Mutating a nanobody against Bacillus pumilus acylphosphatase

The target is acylphosphatase from Bacillus pumilus: MIHYHAIITGRVQGVGFRYFVQGEAVNRGMKGWVRNTDEGHVELKVEGEQQEVLDFLKTVRKGSPFSKVTDMQMEQLPEFAHYQDFRIKG

The starting nanobody, numbered sequentially like the target, is: DVQLVESGGGLVQAGGSLRLSCAASGFTFSNDYMYWGRQAPGKGREWVSFISRKGNITAYASSVKGRFTISRDNAKNTLYLQMNNLKPEDTALYYCAKDDYYTSDDDGFSWGQGTQVTVSS

Folding the sequences together gives this model.
Amino acid sequence: MIHYHAIITGRVQGVGFRYFVQGEAVNRGMKGWVRNTDEGHVELKVEGEQQEVLDFLKTVRKGSPFSKVTDMQMEQLPEFAHYQDFRIKG
Amino acid sequence: DVQLVESGGGLVQAGGSLRLSCAASGFTFSNDYMYWGRQAPGKGREWVSFISRKGNITAYASSVKGRFTISRDNAKNTLYLQMNNLKPEDTALYYCAKDDYYTSDDDGFSWGQGTQVTVSS
Repeated sequence: MIHYHAIITGRVQGVGFRYFVQGEAVNRGMKGWVRNTDEGHVELKVEGEQQEVLDFLKTVRKGSPFSKVTDMQMEQLPEFAHYQDFRIKG
Repeated sequence: DVQLVESGGGLVQAGGSLRLSCAASGFTFSNDYMYWGRQAPGKGREWVSFISRKGNITAYASSVKGRFTISRDNAKNTLYLQMNNLKPEDTALYYCAKDDYYTSDDDGFSWGQGTQVTVSS
């Protein structure tokens, strides 16, 4: 079980990207959240089984039909928040 | 051979309604997220709506929220967009799309050819 924080940069707001992220997270049993930032990025935190979290992050990096992911900053977090679902914040 | 074929477009007065369909074949429709997009003349492609594989998560661009409703019938391999209270700004070519990592296309997505919606004032 691992916990990650990511900042996704590009054409990622106003294009259905957060809902794509939520759909992938739910499908893979991931818990956490995703939100739009004021700087025009997408921020997420995710917990789950290690290989599934890494595969999830690869899928997010590819993006969705109307998005263009240009960068993704990732950091593994040392502590767990024990999220109960995967929600869109904001 | 993935195919997405849109229908249901036409000319309609402002305030009117249209229901678009997207007939899907060549893949397992129920395994894919589906999207509606549109493109007005001389403009780029704009996201309109998203629906999850089972239809339990939906989302809309702010310009259409409250007026448009996305739905799917996985037994009939068909995606729908109900458009109410149409405005001249909604005039565009409407098309459906899916994530398709099986395609050799550079963007990795499959796109329909579209159906024209024209809203007169």

All structures and effects on binding described here are computed with a model, not measured.

What happens if the nanobody's Thr58, a CDR2 residue that only grazes target Tyr19, becomes Phe? The design scores below the starting sequence, which serves as the reference until a better design replaces it. The ring makes no more of Tyr19 than threonine does, and the contacts do not explain the loss.

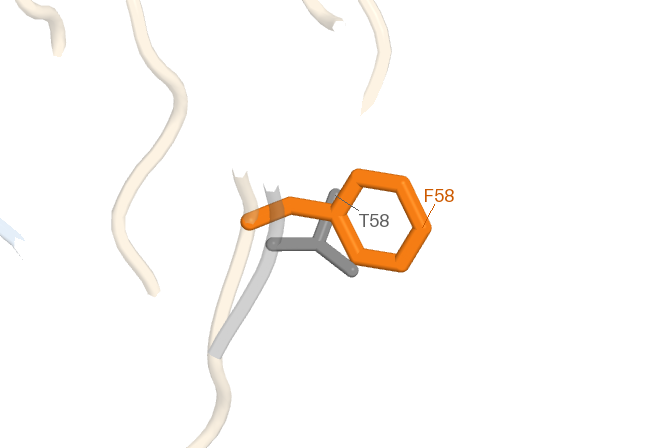
Thr58 to Phe, with the old side chain gray and the new one orange; target residues, otherwise blue, are too distant to be drawn. These views use one predicted model apiece and draw its polar contacts as dashes; a bond that most other predictions lack is treated as absent in the text.

Arg53 in CDR2 forms a salt bridge with target Glu24 and a hydrogen bond to target Asn27. How does Arg53 to Pro fare? The modelled interface deteriorates sharply. The nanobody can no longer be placed with confidence, probably because proline offers neither interaction and also constrains the loop's backbone.

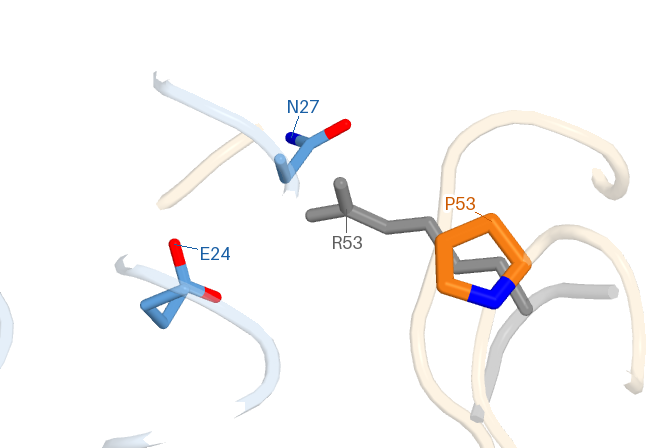
Arg53 to Pro, with target Glu24 and Asn27.

In CDR3, Phe109 lies against the target loop of Gly63, Ser64 and Pro65. What does Phe109 to Trp bring? A large predicted loss. No reliable pose emerges, which suggests that the larger indole does not fit against this loop.

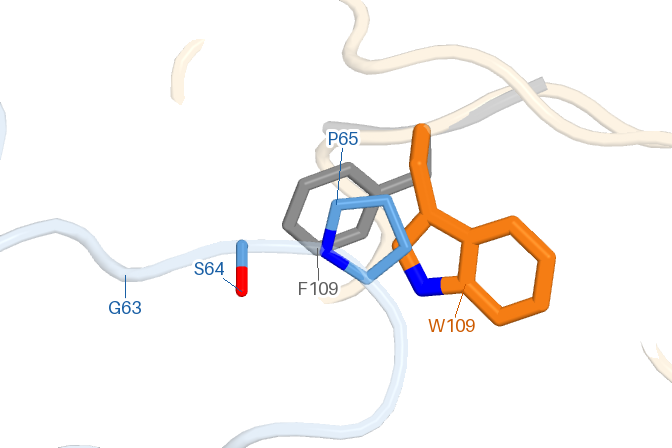
Phe109 to Trp, with target Gly63, Ser64 and Pro65.

What about Ala59 to Phe, at a CDR2 position that rests on target Tyr19? This design is far inferior by the score, and its binding geometry is uncertain. A space that suits a methyl group may be too tight for a ring.

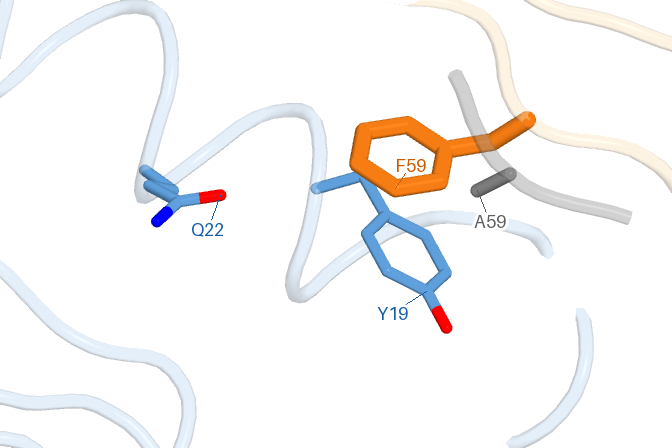
Ala59 to Phe, with target Tyr19 and Gln22.

Back at the glancing contact with target Tyr19, how does Thr58 to Lys compare? It scores about level with the reference and is not kept. Lysine finds no lasting partner, although framework Arg45 now touches target Phe66. Position 58 seems to contribute little directly.

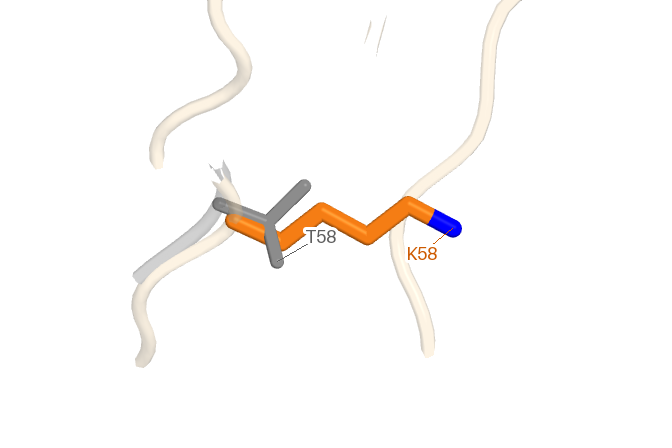
Thr58 to Lys, with no target residue near enough to show.

Tyr33 in CDR1 lies against target Phe20, Gly23 and Glu24, hydrogen bonding to the backbone of the last two and to the Glu24 side chain. What follows from Tyr33 to Pro? The design falls far below the reference, with no dependable placement on the target. Proline cannot supply those hydrogen bonds and may distort the local backbone.

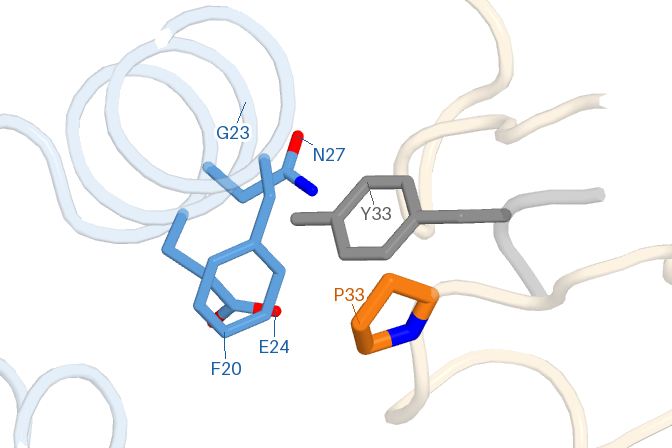
Tyr33 to Pro, with target Phe20, Gly23, Glu24 and Asn27.

Phe50 in CDR2 meets Tyr19 and Phe20 on a target helix. Does Phe50 to Tyr change anything? It brings a large predicted loss, and the model settles on no convincing complex. The only addition is a hydroxyl, which may be crowded or buried without a partner among these rings.

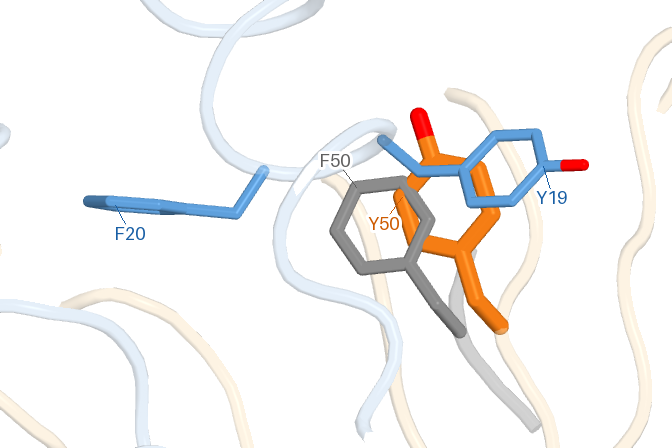
Phe50 to Tyr, with target Tyr19 and Phe20.

What if Tyr33, with its packing and hydrogen bonds across target Phe20, Gly23 and Glu24, becomes Gln? The modelled interface improves greatly, and this design becomes the reference. Gln33 touches Gly23 and keeps a hydrogen bond to Glu24. Elsewhere, the nanobody's Arg45 reaches target Phe66, Arg53 loses its hydrogen bond to target Asn27, and Asp99 gives up a salt bridge with target Lys62 and sits near Glu24. These contacts do not readily explain the gain, but a slimmer, flexible polar side chain may let the helix seat better.

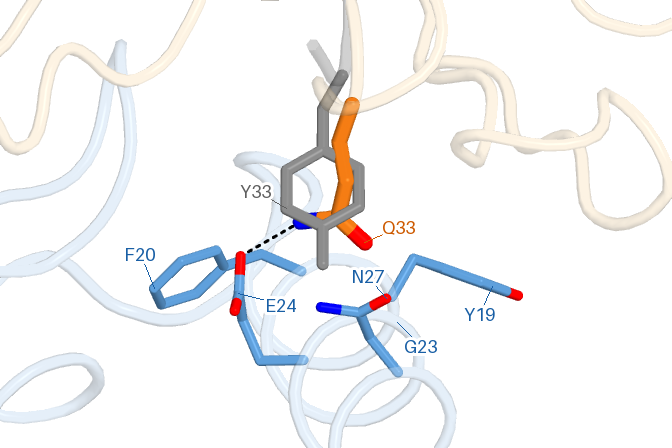
Tyr33 to Gln, with target Tyr19, Phe20, Gly23, Glu24 and Asn27.

In this reference, Arg53 forms a salt bridge with target Glu24, hydrogen bonds to the Gly23 backbone and leans on Asn27. Where does Arg53 to Gln land? It is inferior by the score. Glutamine still touches Asn27 and hydrogen bonds to Glu24, the nanobody's Gln33 and Asp99 gain packing, and Asp99 is no longer close to Glu24. A loss despite all this suggests that arginine's charge and reach matter.

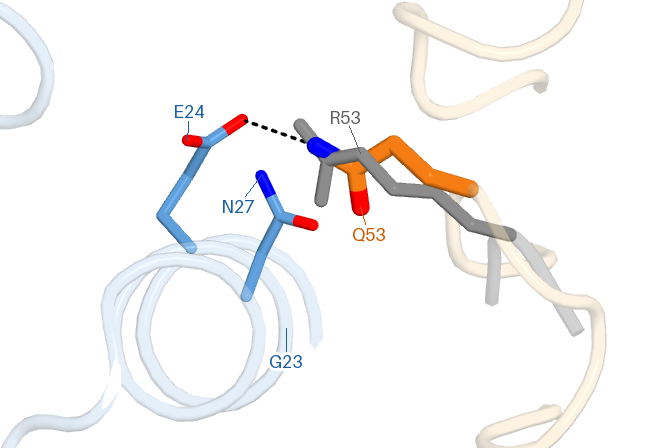
Arg53 to Gln, with target Gly23, Glu24 and Asn27.

And Arg53 to Gly, at the same contacts with target Gly23, Glu24 and Asn27? Here the predicted loss is large. Glycine makes no stable contact, and the packing and backbone hydrogen bond that Gln33 gains with target Phe20 apparently cannot compensate.

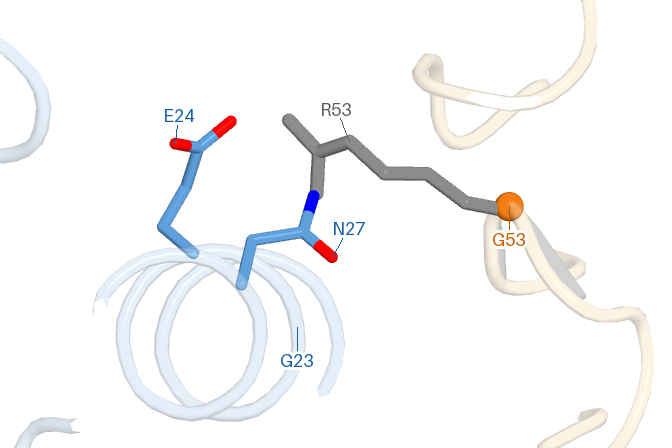
Arg53 to Gly, with target Gly23, Glu24 and Asn27.

Asp99 in CDR3 sits near target Glu24, which is also negative. What is the effect of Asp99 to Thr? The design is superior by the score and becomes the reference. Thr99 only brushes target Phe20, Gly63, Ser64 and Pro65, but Gln33 gains a hydrogen bond to the Phe20 backbone, and the nanobody's Tyr101 settles against Glu24. Relief of charge repulsion is the likely reason.

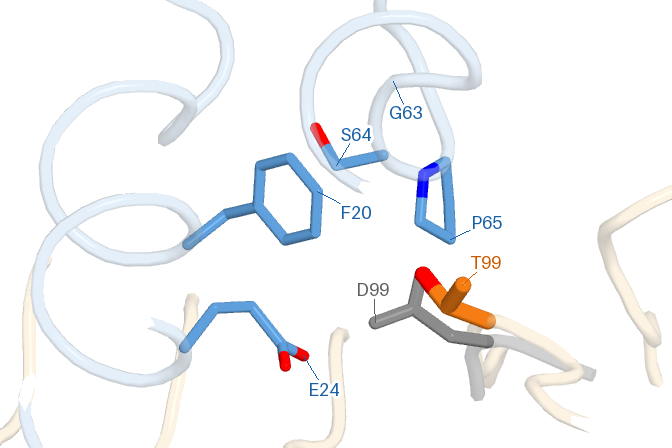
Asp99 to Thr, with target Phe20, Glu24, Gly63, Ser64 and Pro65.

Tyr35 in CDR1 rests on target Ser64, Pro65 and Phe66. How does Tyr35 to Phe do? It scores above the reference and is carried forward. Phe35 keeps those contacts and adds target Phe20. The nanobody's Gln33 and Thr99 now pack against Phe20 too, and Thr99 hydrogen bonds to the backbone of target Gly63. Removing the hydroxyl probably lets this largely nonpolar patch close up.

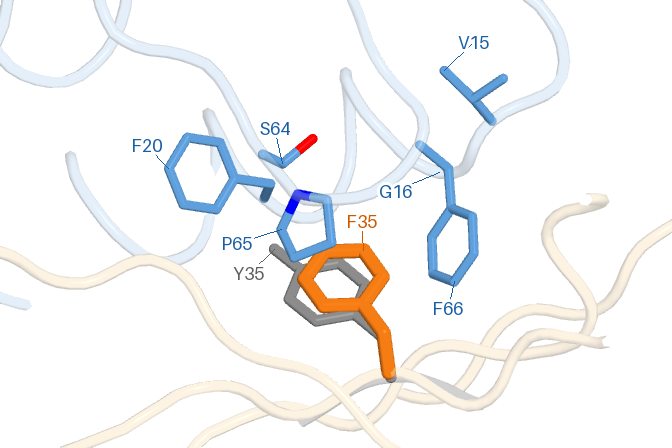
Tyr35 to Phe, with target Val15, Gly16, Phe20, Ser64, Pro65 and Phe66.

With Thr99 now touching target Phe20 and Lys62 and bonded to the Gly63 backbone, what does Thr99 to Asp do? The modelled interface deteriorates markedly. Aspartate only skims target Lys62 and Pro65. The nanobody's Gly108 gains a backbone hydrogen bond to Lys62, but Gln33 loses its packing against Phe20, and Arg53 and Tyr101 lose hydrogen bonds to target Gly23 and Glu24, respectively. A negative charge again appears ill suited to this spot.

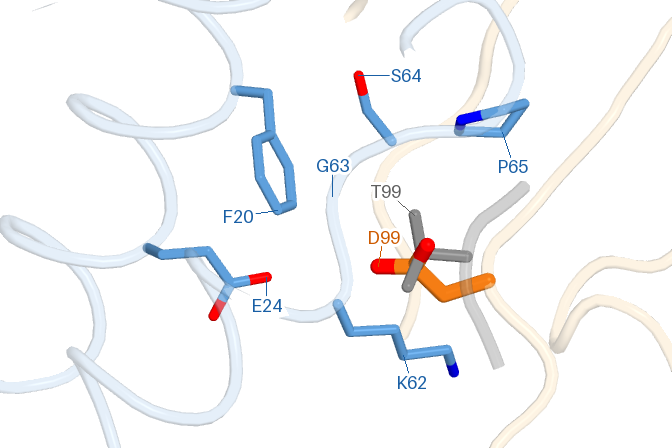
Thr99 to Asp, with target Phe20, Glu24 and Lys62 through Pro65.

Arg53 still engages target Gly23, Glu24 and Asn27. How does Arg53 to Gly fare with Phe35 and Thr99 in place? It scores far below the reference. Glycine holds no contact, Gln33 slips off target Gly23, Phe50 leaves target Phe20, and Thr99 loses its bond to target Gly63. Arginine may therefore help position the nanobody as a whole.

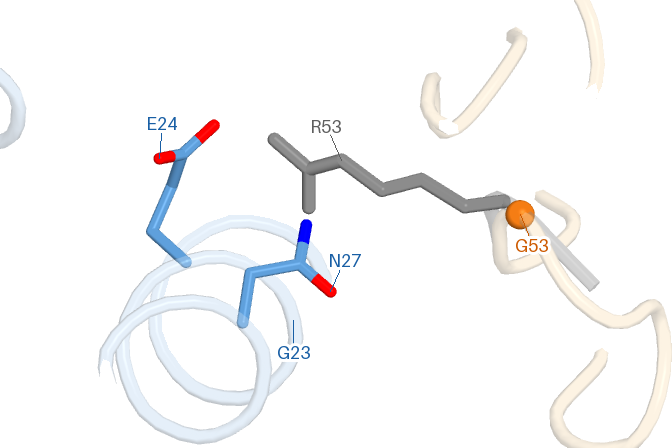
Arg53 to Gly, beside target Gly23, Glu24 and Asn27.

Phe35 spans target Phe20, Ser64, Pro65 and Phe66. What comes of Phe35 to Leu? The design is far inferior by the score. Leucine reaches only Pro65 and Phe66. Although the nanobody's Ile57 picks up target Gln22, Gln33 loses packing against Phe20 and Arg53 its bond to target Gly23. Being nonpolar seems insufficient here without the breadth of a ring.

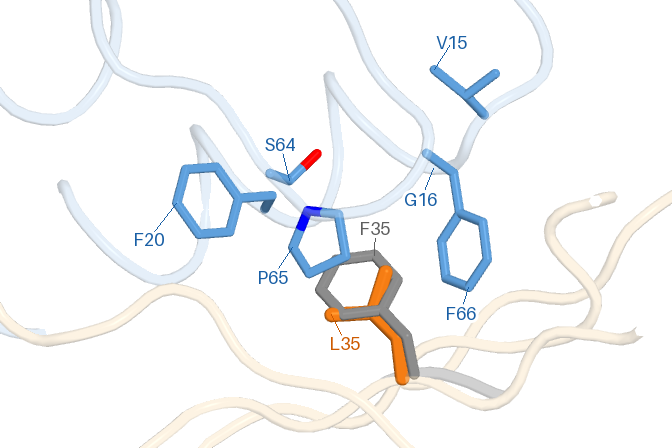
Phe35 to Leu, with target Val15, Gly16, Phe20, Ser64, Pro65 and Phe66.

What of Phe50 to Arg, where the old ring contacts target Tyr19 and Phe20? The result is a large predicted loss. Arg50 lies along Tyr19 and hydrogen bonds to its backbone, but misses Phe20. Arg53 gains a hydrogen bond to target Asn27 while losing its Gly23 bond and Glu24 salt bridge. A long, charged side chain probably suits the aromatic patch poorly and unsettles nearby contacts.

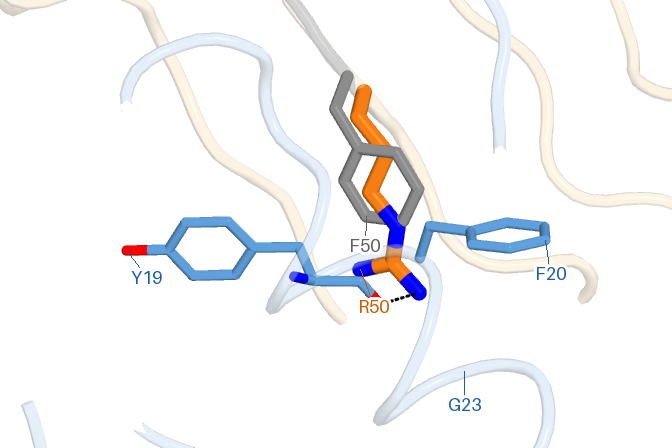
Phe50 to Arg, with target Tyr19, Phe20 and Gly23.

The best design combines Tyr33 to Gln, Tyr35 to Phe and Asp99 to Thr, and scores far above the start with a confidently modelled interface: DVQLVESGGGLVQAGGSLRLSCAASGFTFSNDQMFWGRQAPGKGREWVSFISRKGNITAYASSVKGRFTISRDNAKNTLYLQMNNLKPEDTALYYCAKTDYYTSDDDGFSWGQGTQVTVSS

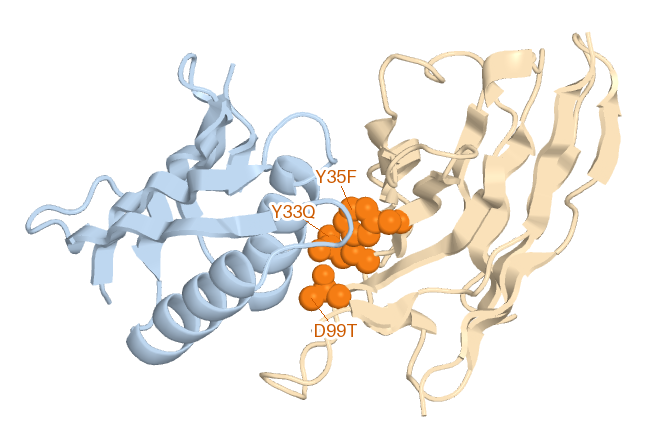
The final complex, with the target pale blue, the nanobody pale orange and the mutated side chains as orange spheres.

The predictions favor a binder that covers the target's Tyr19, Phe20 and Gly63 to Phe66 loop with closely fitted aromatic rings. Phenylalanine is the best residue tried at binder positions 35, 50 and 109, while the small Ala59 suits Tyr19. Framework Arg45, Trp47, Tyr95 and Trp111 gather around target Phe66, though no mutation tests them.

Near target Glu24, the predictions favor arginine at binder position 53 for the salt bridge, glutamine at 33 for hydrogen bonding, and neutral threonine at 99. They disfavor a negative charge at 99, proline at 33 or 53, glutamine or glycine at 53, a ring hydroxyl at 35 or 50, leucine at 35, arginine at 50, and added aromatic bulk at 58, 59 or 109.